Side-chain substitutions in a nanobody against cyanophage Pam3 gp18

The target is the cyanophage baseplate Pam3 plug gp18 domain-containing protein: MNISEIPLSADNQNFAITIAGTAYRMRLVWRDAFWCLDLLNGDQTSIALSLPLLAGADLLAPYAYLNLGFSMFVNSDTEGQENPTKTDLGIYSHLYVVTE

The starting nanobody, numbered sequentially along its chain, is: EVQLVESGGGVVQPGGSLRLSCAASGFTLRRSFMSWVRQAPGKGPEWVSIIIFFTDYTLYADSVKGRFTISRDNSKNTLYLQMNSLRPEDTALYYCARDKVPRLGDPLDNMIDHSSQGTLVTVSS

Backbone model:
Amino acid sequence: MNISEIPLSADNQNFAITIAGTAYRMRLVWRDAFWCLDLLNGDQTSIALSLPLLAGADLLAPYAYLNLGFSMFVNSDTEGQENPTKTDLGIYSHLYVVTE
Amino acid sequence: EVQLVESGGGVVQPGGSLRLSCAASGFTLRRSFMSWVRQAPGKGPEWVSIIIFFTDYTLYADSVKGRFTISRDNSKNTLYLQMNSLRPEDTALYYCARDKVPRLGDPLDNMIDHSSQGTLVTVSS
């Protein structure tokens, strides 16, 4: 089991990423009240769209049937705050990937 | 000062149960990634279970899945491993650890930040 932080900034962003040897693309967009994540294949076909970055559970739980081989979680360094805010993503809030 | 102190090891018959405890001081368990690790005589370390956040998600090695349960009590800042249906191959030194969390793409060197000394679990008939 391996745990890593995905480096983010508090900006809308679109980047390639390798998880457990497989290429993906991620997009993050702030949507009114929370950050949303899109996960795409390396060829840019969709895997999971508009995943809200909410603390507490695996972000990919609705997509467990895909057997991607990893899980994703968010937390915040700020006591009393659970979800990433517009300005703290990648600074005081974090996205993690867990591979088996 | 960060400390992890485990207890609850001992000798048990096959099919028996044990509960290990790991008391943490100097940091808060609920904001850490915590693992149980075991090392059988003459073998390398094997990750047994990990708890990722405050009680949301747990992962298990296939060899213990369905028999072992990791949990924590935030009021006592204590991590637990409930071990049921114990087998002779579960005999090992068990210790708890706080995991390092590197940035994805950085070199992996040491995956454990801090660990306890360990408690011996012996399963024998």

All structures and binding effects here are predicted by computation, not measured.

In round 1, the Leu104Met substitution leaves the predicted interaction with the target essentially unaffected. Like leucine, methionine rests against the target's strand residues Ser4, Ile17 and Val97 and forms a backbone hydrogen bond with Glu5. It also reaches target Ile6, without evident benefit. The starting design remains the parent, which is replaced only when a variant ranks higher.

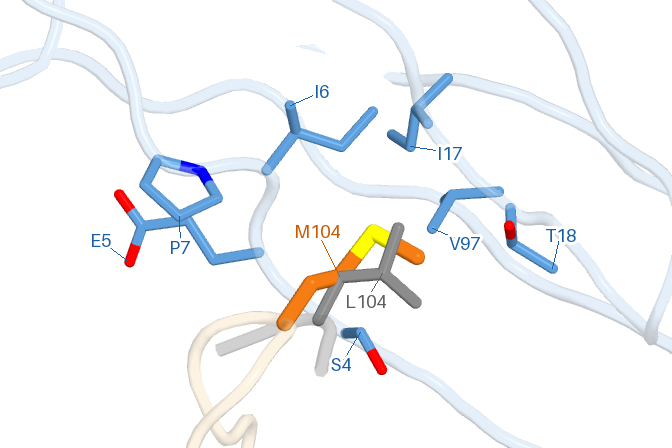
Leu104Met near target Ser4, Ile6, Ile17 and Val97, with the old side chain gray, the new one orange and the target's residues blue. Dashes in these pictures mark polar contacts in a single prediction; the text counts only contacts that most of the models share.

Round 2, Asp56Leu/Tyr57Ile/Leu59Phe, is computed to be about level with the parent. Position 57 keeps target Phe73 but trades Asp58 for Gly56. Phe59 settles against target Met1, Ser71, Phe73 and Val98, where leucine only grazed the surface, and position 56 stays unengaged. Gains and losses may cancel.

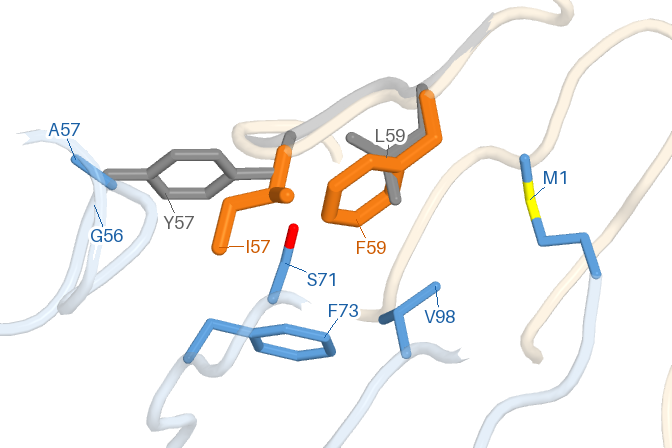
Tyr57Ile and Leu59Phe near target Met1, Gly56, Phe73 and Val98, with the old binder overlaid on the new pose.

Introduced in round 3, Asp56Lys preserves predicted binding. Neither side chain holds a steady contact with the target, which probably explains why reversing the charge is tolerated. A new salt bridge between binder Arg31 and target Asp77 brings no net gain.

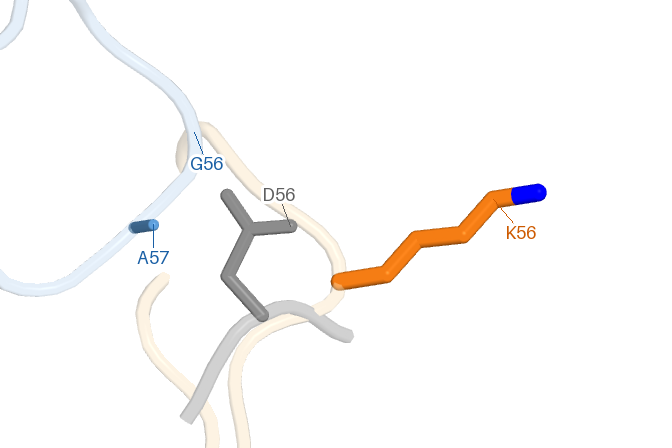
Asp56Lys beside target Gly56 and Ala57.

In round 4, the modelled interaction of the Ile52Phe/Leu104Phe variant is about unchanged. The pose shifts, Phe52 adds target Asn75, and Phe104 adds target Ile6, Thr18 and Ile19. Binder Ile50 and Asp99, however, lose target Ile3. Larger rings can evidently touch more surface without improving the overall fit.

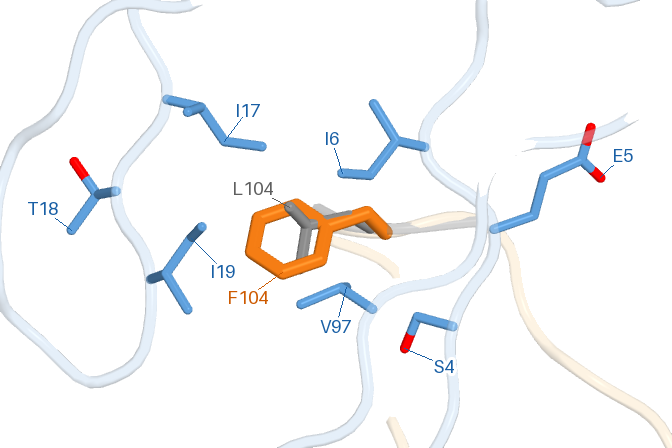
Leu104Phe among target Ile6, Ile17, Thr18, Ile19 and Val97.

Round 5, Arg103Gly/Asp109Glu, is a large predicted regression from the parent. Arg103 had lain against target Pro7, while Asp109 had no stable partner. The variant cannot be placed reliably on the target. Glycine may both remove packing and make the binder loop too flexible, but neither substitution is tested alone.

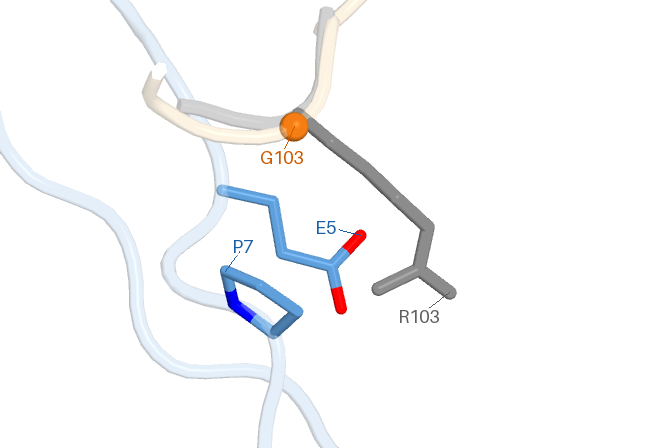
Arg103Gly near target Glu5 and Pro7.

Made in round 6, Arg30Asn maintains about the same predicted binding. The shorter, neutral asparagine gives up a salt bridge with Glu79 in a target loop and finds no replacement. That ion pair appears to contribute little, as is common where water competes for the charges.

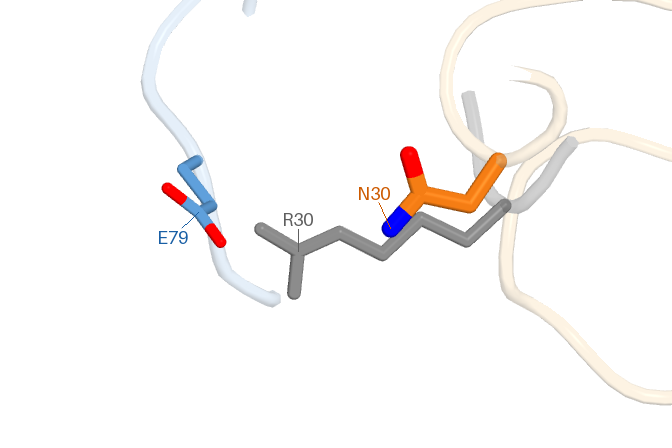
Arg30Asn beside target Glu79.

In round 7, the predicted interaction benefits greatly from Phe53Tyr/Pro102Gly, and this variant becomes the parent. Phe53 had simply rested on target Asn75 and Tyr96. In a shifted pose, Tyr53 hydrogen-bonds to target Asp77 and Tyr96, and through its backbone to Asn75. A ring bearing a hydroxyl seems well suited to this partly polar patch. Gly102 retains proline's backbone bond to target Glu5, though this round alone cannot divide the credit.

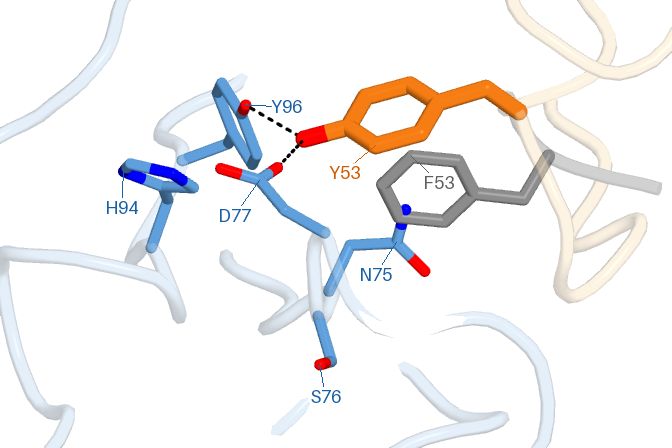
Phe53Tyr near target Asn75, Asp77 and Tyr96, with the old binder overlaid on the new pose.

Round 8, Tyr53Phe, is computed to fall far below the parent. The hydrogen bonds from position 53 to target Asn75, Asp77 and Tyr96 disappear, leaving only packing on Asn75. Because Gly102 stays, this comparison isolates the tyrosine hydroxyl and supports it as the main source of the previous gain.

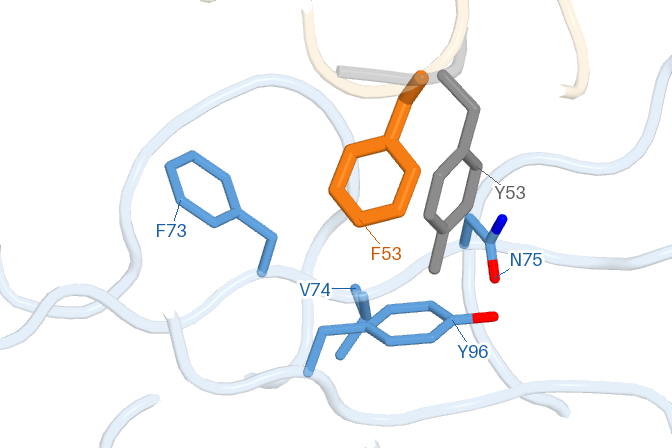
Tyr53Phe near target Phe73, Asn75 and Tyr96, with the old binder overlaid on the new pose.

Built into the parent in round 9, Ile52Val/Gly102Pro/Asp106Glu greatly loosens predicted binding. The smaller Val52 keeps target Phe73 but loses Asn75, Pro102 keeps the backbone bond, and position 106 has no steady contact either way. Binder Tyr53 also loses its hydrogen bond to target Tyr96 and its packing on Asp77, so the harm may be indirect.

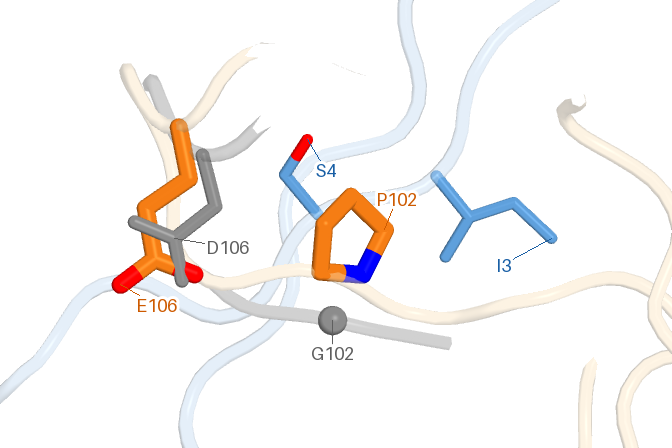
Gly102Pro and Asp106Glu with target Ile3 and Ser4.

In round 10, the modelled interaction benefits from Phe54Asn, which is carried forward. Phenylalanine had leaned on the target loop at Asp77, Thr78 and Glu79. Asparagine still touches Glu79 and now hydrogen-bonds to the backbone of Ser76 and Asp77, while binder Arg31 gains a salt bridge with target Glu79. A small amide probably suits this polar, acidic loop better than a hydrophobic ring does.

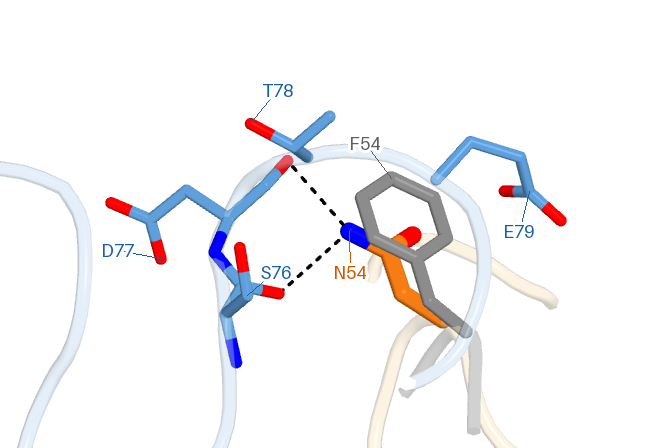
Phe54Asn beside target Ser76, Asp77, Thr78 and Glu79.

Round 11, Asn110Asp, shows no appreciable predicted change from the parent and is not kept. Position 110 loses its contact with target Asn2, and binder Asp109 loses a hydrogen bond to target Ser4. Both contacts appear dispensable.

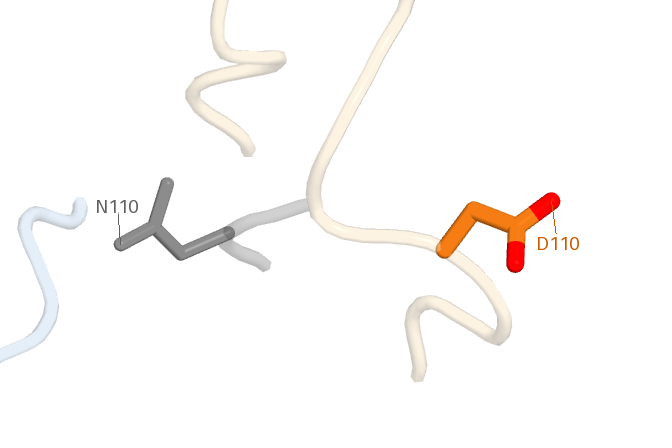
Asn110Asp, with the old binder overlaid on the new pose and no target residue near enough to draw.

Introduced in round 12, Ser32Tyr/Ile52Val/Gly102Pro tightens predicted binding and gives the new parent. The substituted residues' own contacts do not explain this: Tyr32 has no steady partner, and the other two keep those of their predecessors. Elsewhere, binder Phe33 and Leu59 gain target Phe73, and binder Trp47 forms a backbone hydrogen bond with target Met1, suggesting a subtle reseating. Val52 and Pro102 also appeared in round 9, so their presence alone does not decide the outcome.

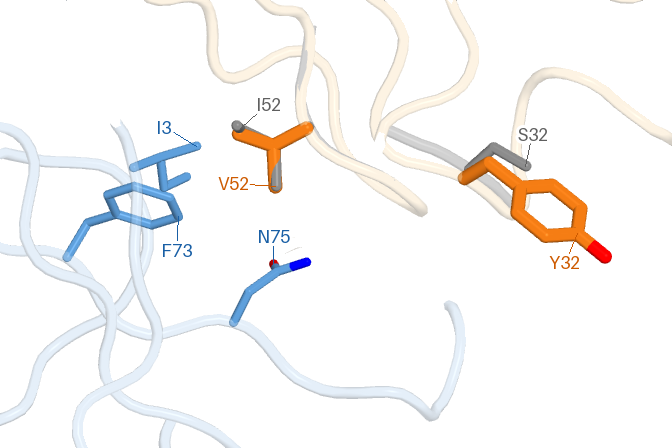
Ile52Val and Ser32Tyr with target Ile3, Phe73 and Asn75.

In round 13, the predicted interaction suffers severely with Tyr53Leu/Asn54Val/Pro102His. Leu53 retains only packing on target Tyr96, and Val54 scarcely reaches target Asn75. Neither aliphatic side chain can replace the hydrogen bonds around target Asp77, which is the likely cause. An extra backbone bond from His102 to target Ile3 does not compensate.

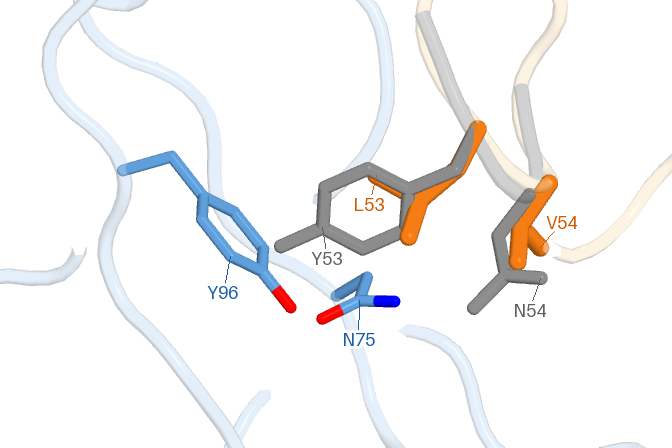
Tyr53Leu and Asn54Val near target Asn75 and Tyr96, with the old binder overlaid on the new pose.

Round 14, Tyr57Arg/Val101Gly, is a steep predicted decline from the parent and yields no trustworthy pose. Tyr57 had covered target Gly56, Ala57 and Phe73 and bonded to the backbone of Asp58. Val101 had sat against target Ile3, Ser4 and Tyr96. Putting a charge beside Phe73 or stripping away the valine side chain could each spoil hydrophobic packing.

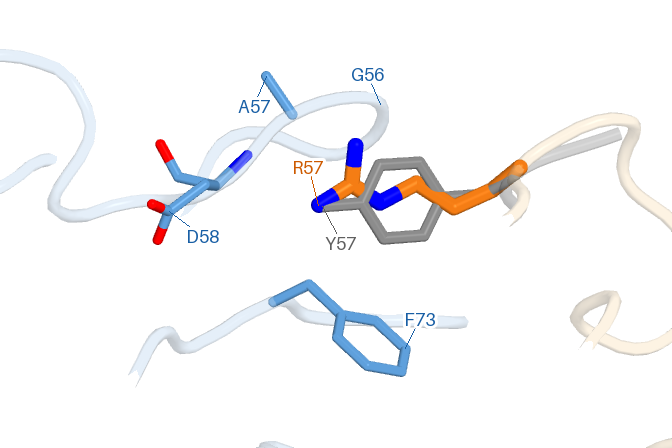
Tyr57Arg near target Gly56, Ala57, Asp58 and Phe73, with the variant overlaid on the parent's pose.

Made in round 15, Tyr53Phe/Leu104Ile weakens predicted binding. Phe53 lies against target Phe73, Val74, Asn75 and Tyr96 but makes none of tyrosine's hydrogen bonds. The β-branched Ile104 keeps target Ser4 and Ile17 but loses Val97. Round 8 points to the missing hydroxyl, although isoleucine may also affect the result.

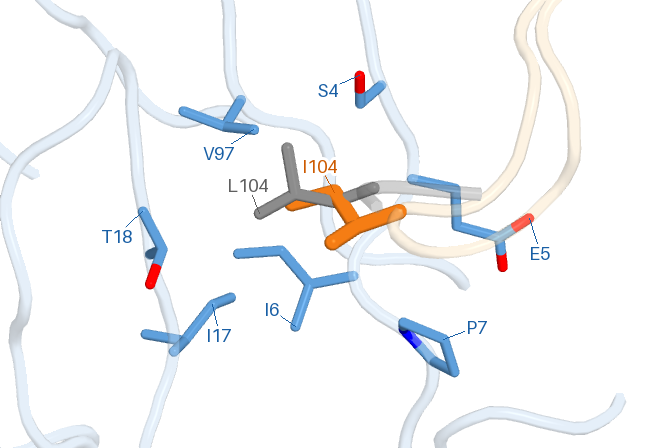
Leu104Ile among target Ser4, Glu5, Ile17 and Val97.

In round 16, the computed interaction suffers greatly with Val52Ile/Tyr53Phe/Asn54Ser. Ile52 loses target Asn75, while Phe53 is reduced to packing on that residue alone. Ser54 only brushes target Asn75 and Ser76. Although polar, serine may be too short to reproduce asparagine's backbone contacts, but its effect cannot be separated from the loss of Tyr53.

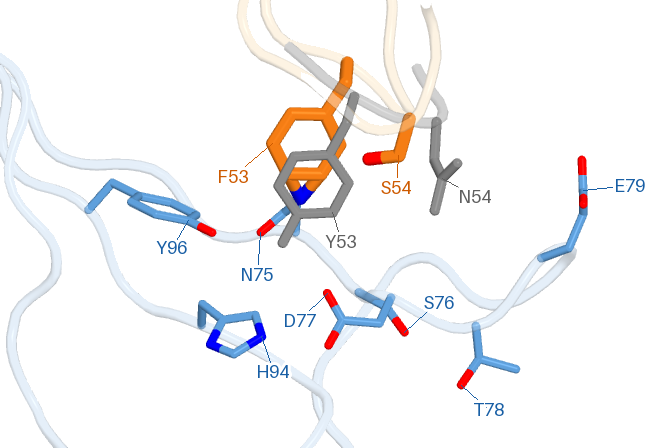
Tyr53Phe and Asn54Ser near target Asn75, Ser76, Asp77 and Tyr96.

Round 17, Tyr57Pro/Arg103His, is a large predicted regression, with no dependable pose to interpret. Proline removes the aromatic ring from target Phe73 and may distort the binder's backbone, while histidine may fit target Pro7 less well than arginine. Either could be responsible.

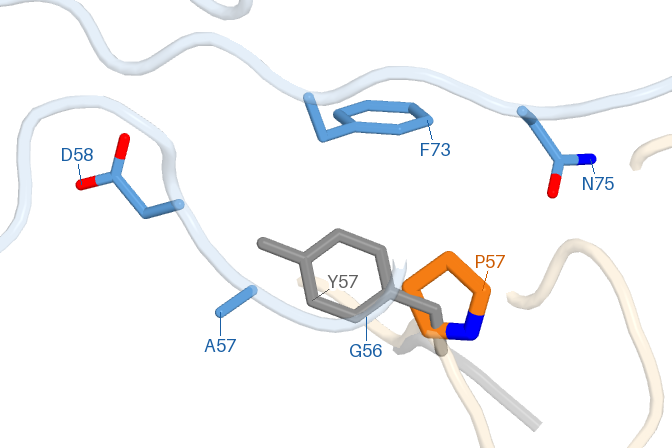
Tyr57Pro near target Gly56, Asp58 and Phe73, with the variant overlaid on the parent's pose.

The best design is the round 12 variant, predicted to bind far better than the start. It carries Ser32Tyr/Ile52Val/Phe53Tyr/Phe54Asn, with position 102 back to proline.

Its sequence is: EVQLVESGGGVVQPGGSLRLSCAASGFTLRRYFMSWVRQAPGKGPEWVSIIVYNTDYTLYADSVKGRFTISRDNSKNTLYLQMNSLRPEDTALYYCARDKVPRLGDPLDNMIDHSSQGTLVTVSS

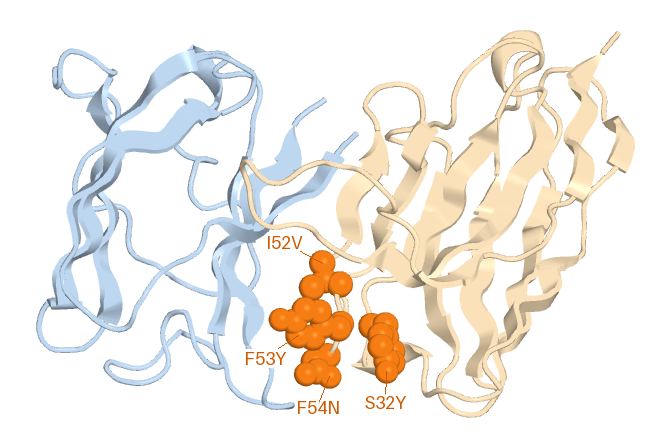
The whole final complex, with the target pale blue, the binder pale orange and the side chains that differ from the start shown as orange spheres.

Against this target, the predictions favor hydrogen bonding around its Asp77 loop, supported by hydrophobic packing across its strands. The clearest preferences are for tyrosine at binder position 53, bonding to target Asp77 and Tyr96, and asparagine at 54, bonding to the loop's backbone. In the best model, binder Phe33, Val52, Tyr57 and Leu59 surround target Phe73, while binder Ile50 and Val101 cover target Ile3. Binder positions 102 and 104 pair with the backbone of target Glu5, and leucine suffices at 104, where methionine and phenylalanine show no advantage.

The predictions disfavor removing the hydroxyl at binder position 53 or placing hydrophobic side chains at 54. They also argue for keeping Tyr57, Val101 and Arg103 and avoiding glycine or proline there, although that evidence comes only from paired substitutions. The charge changes tried at binder positions 30, 56 and 110 make little predicted difference.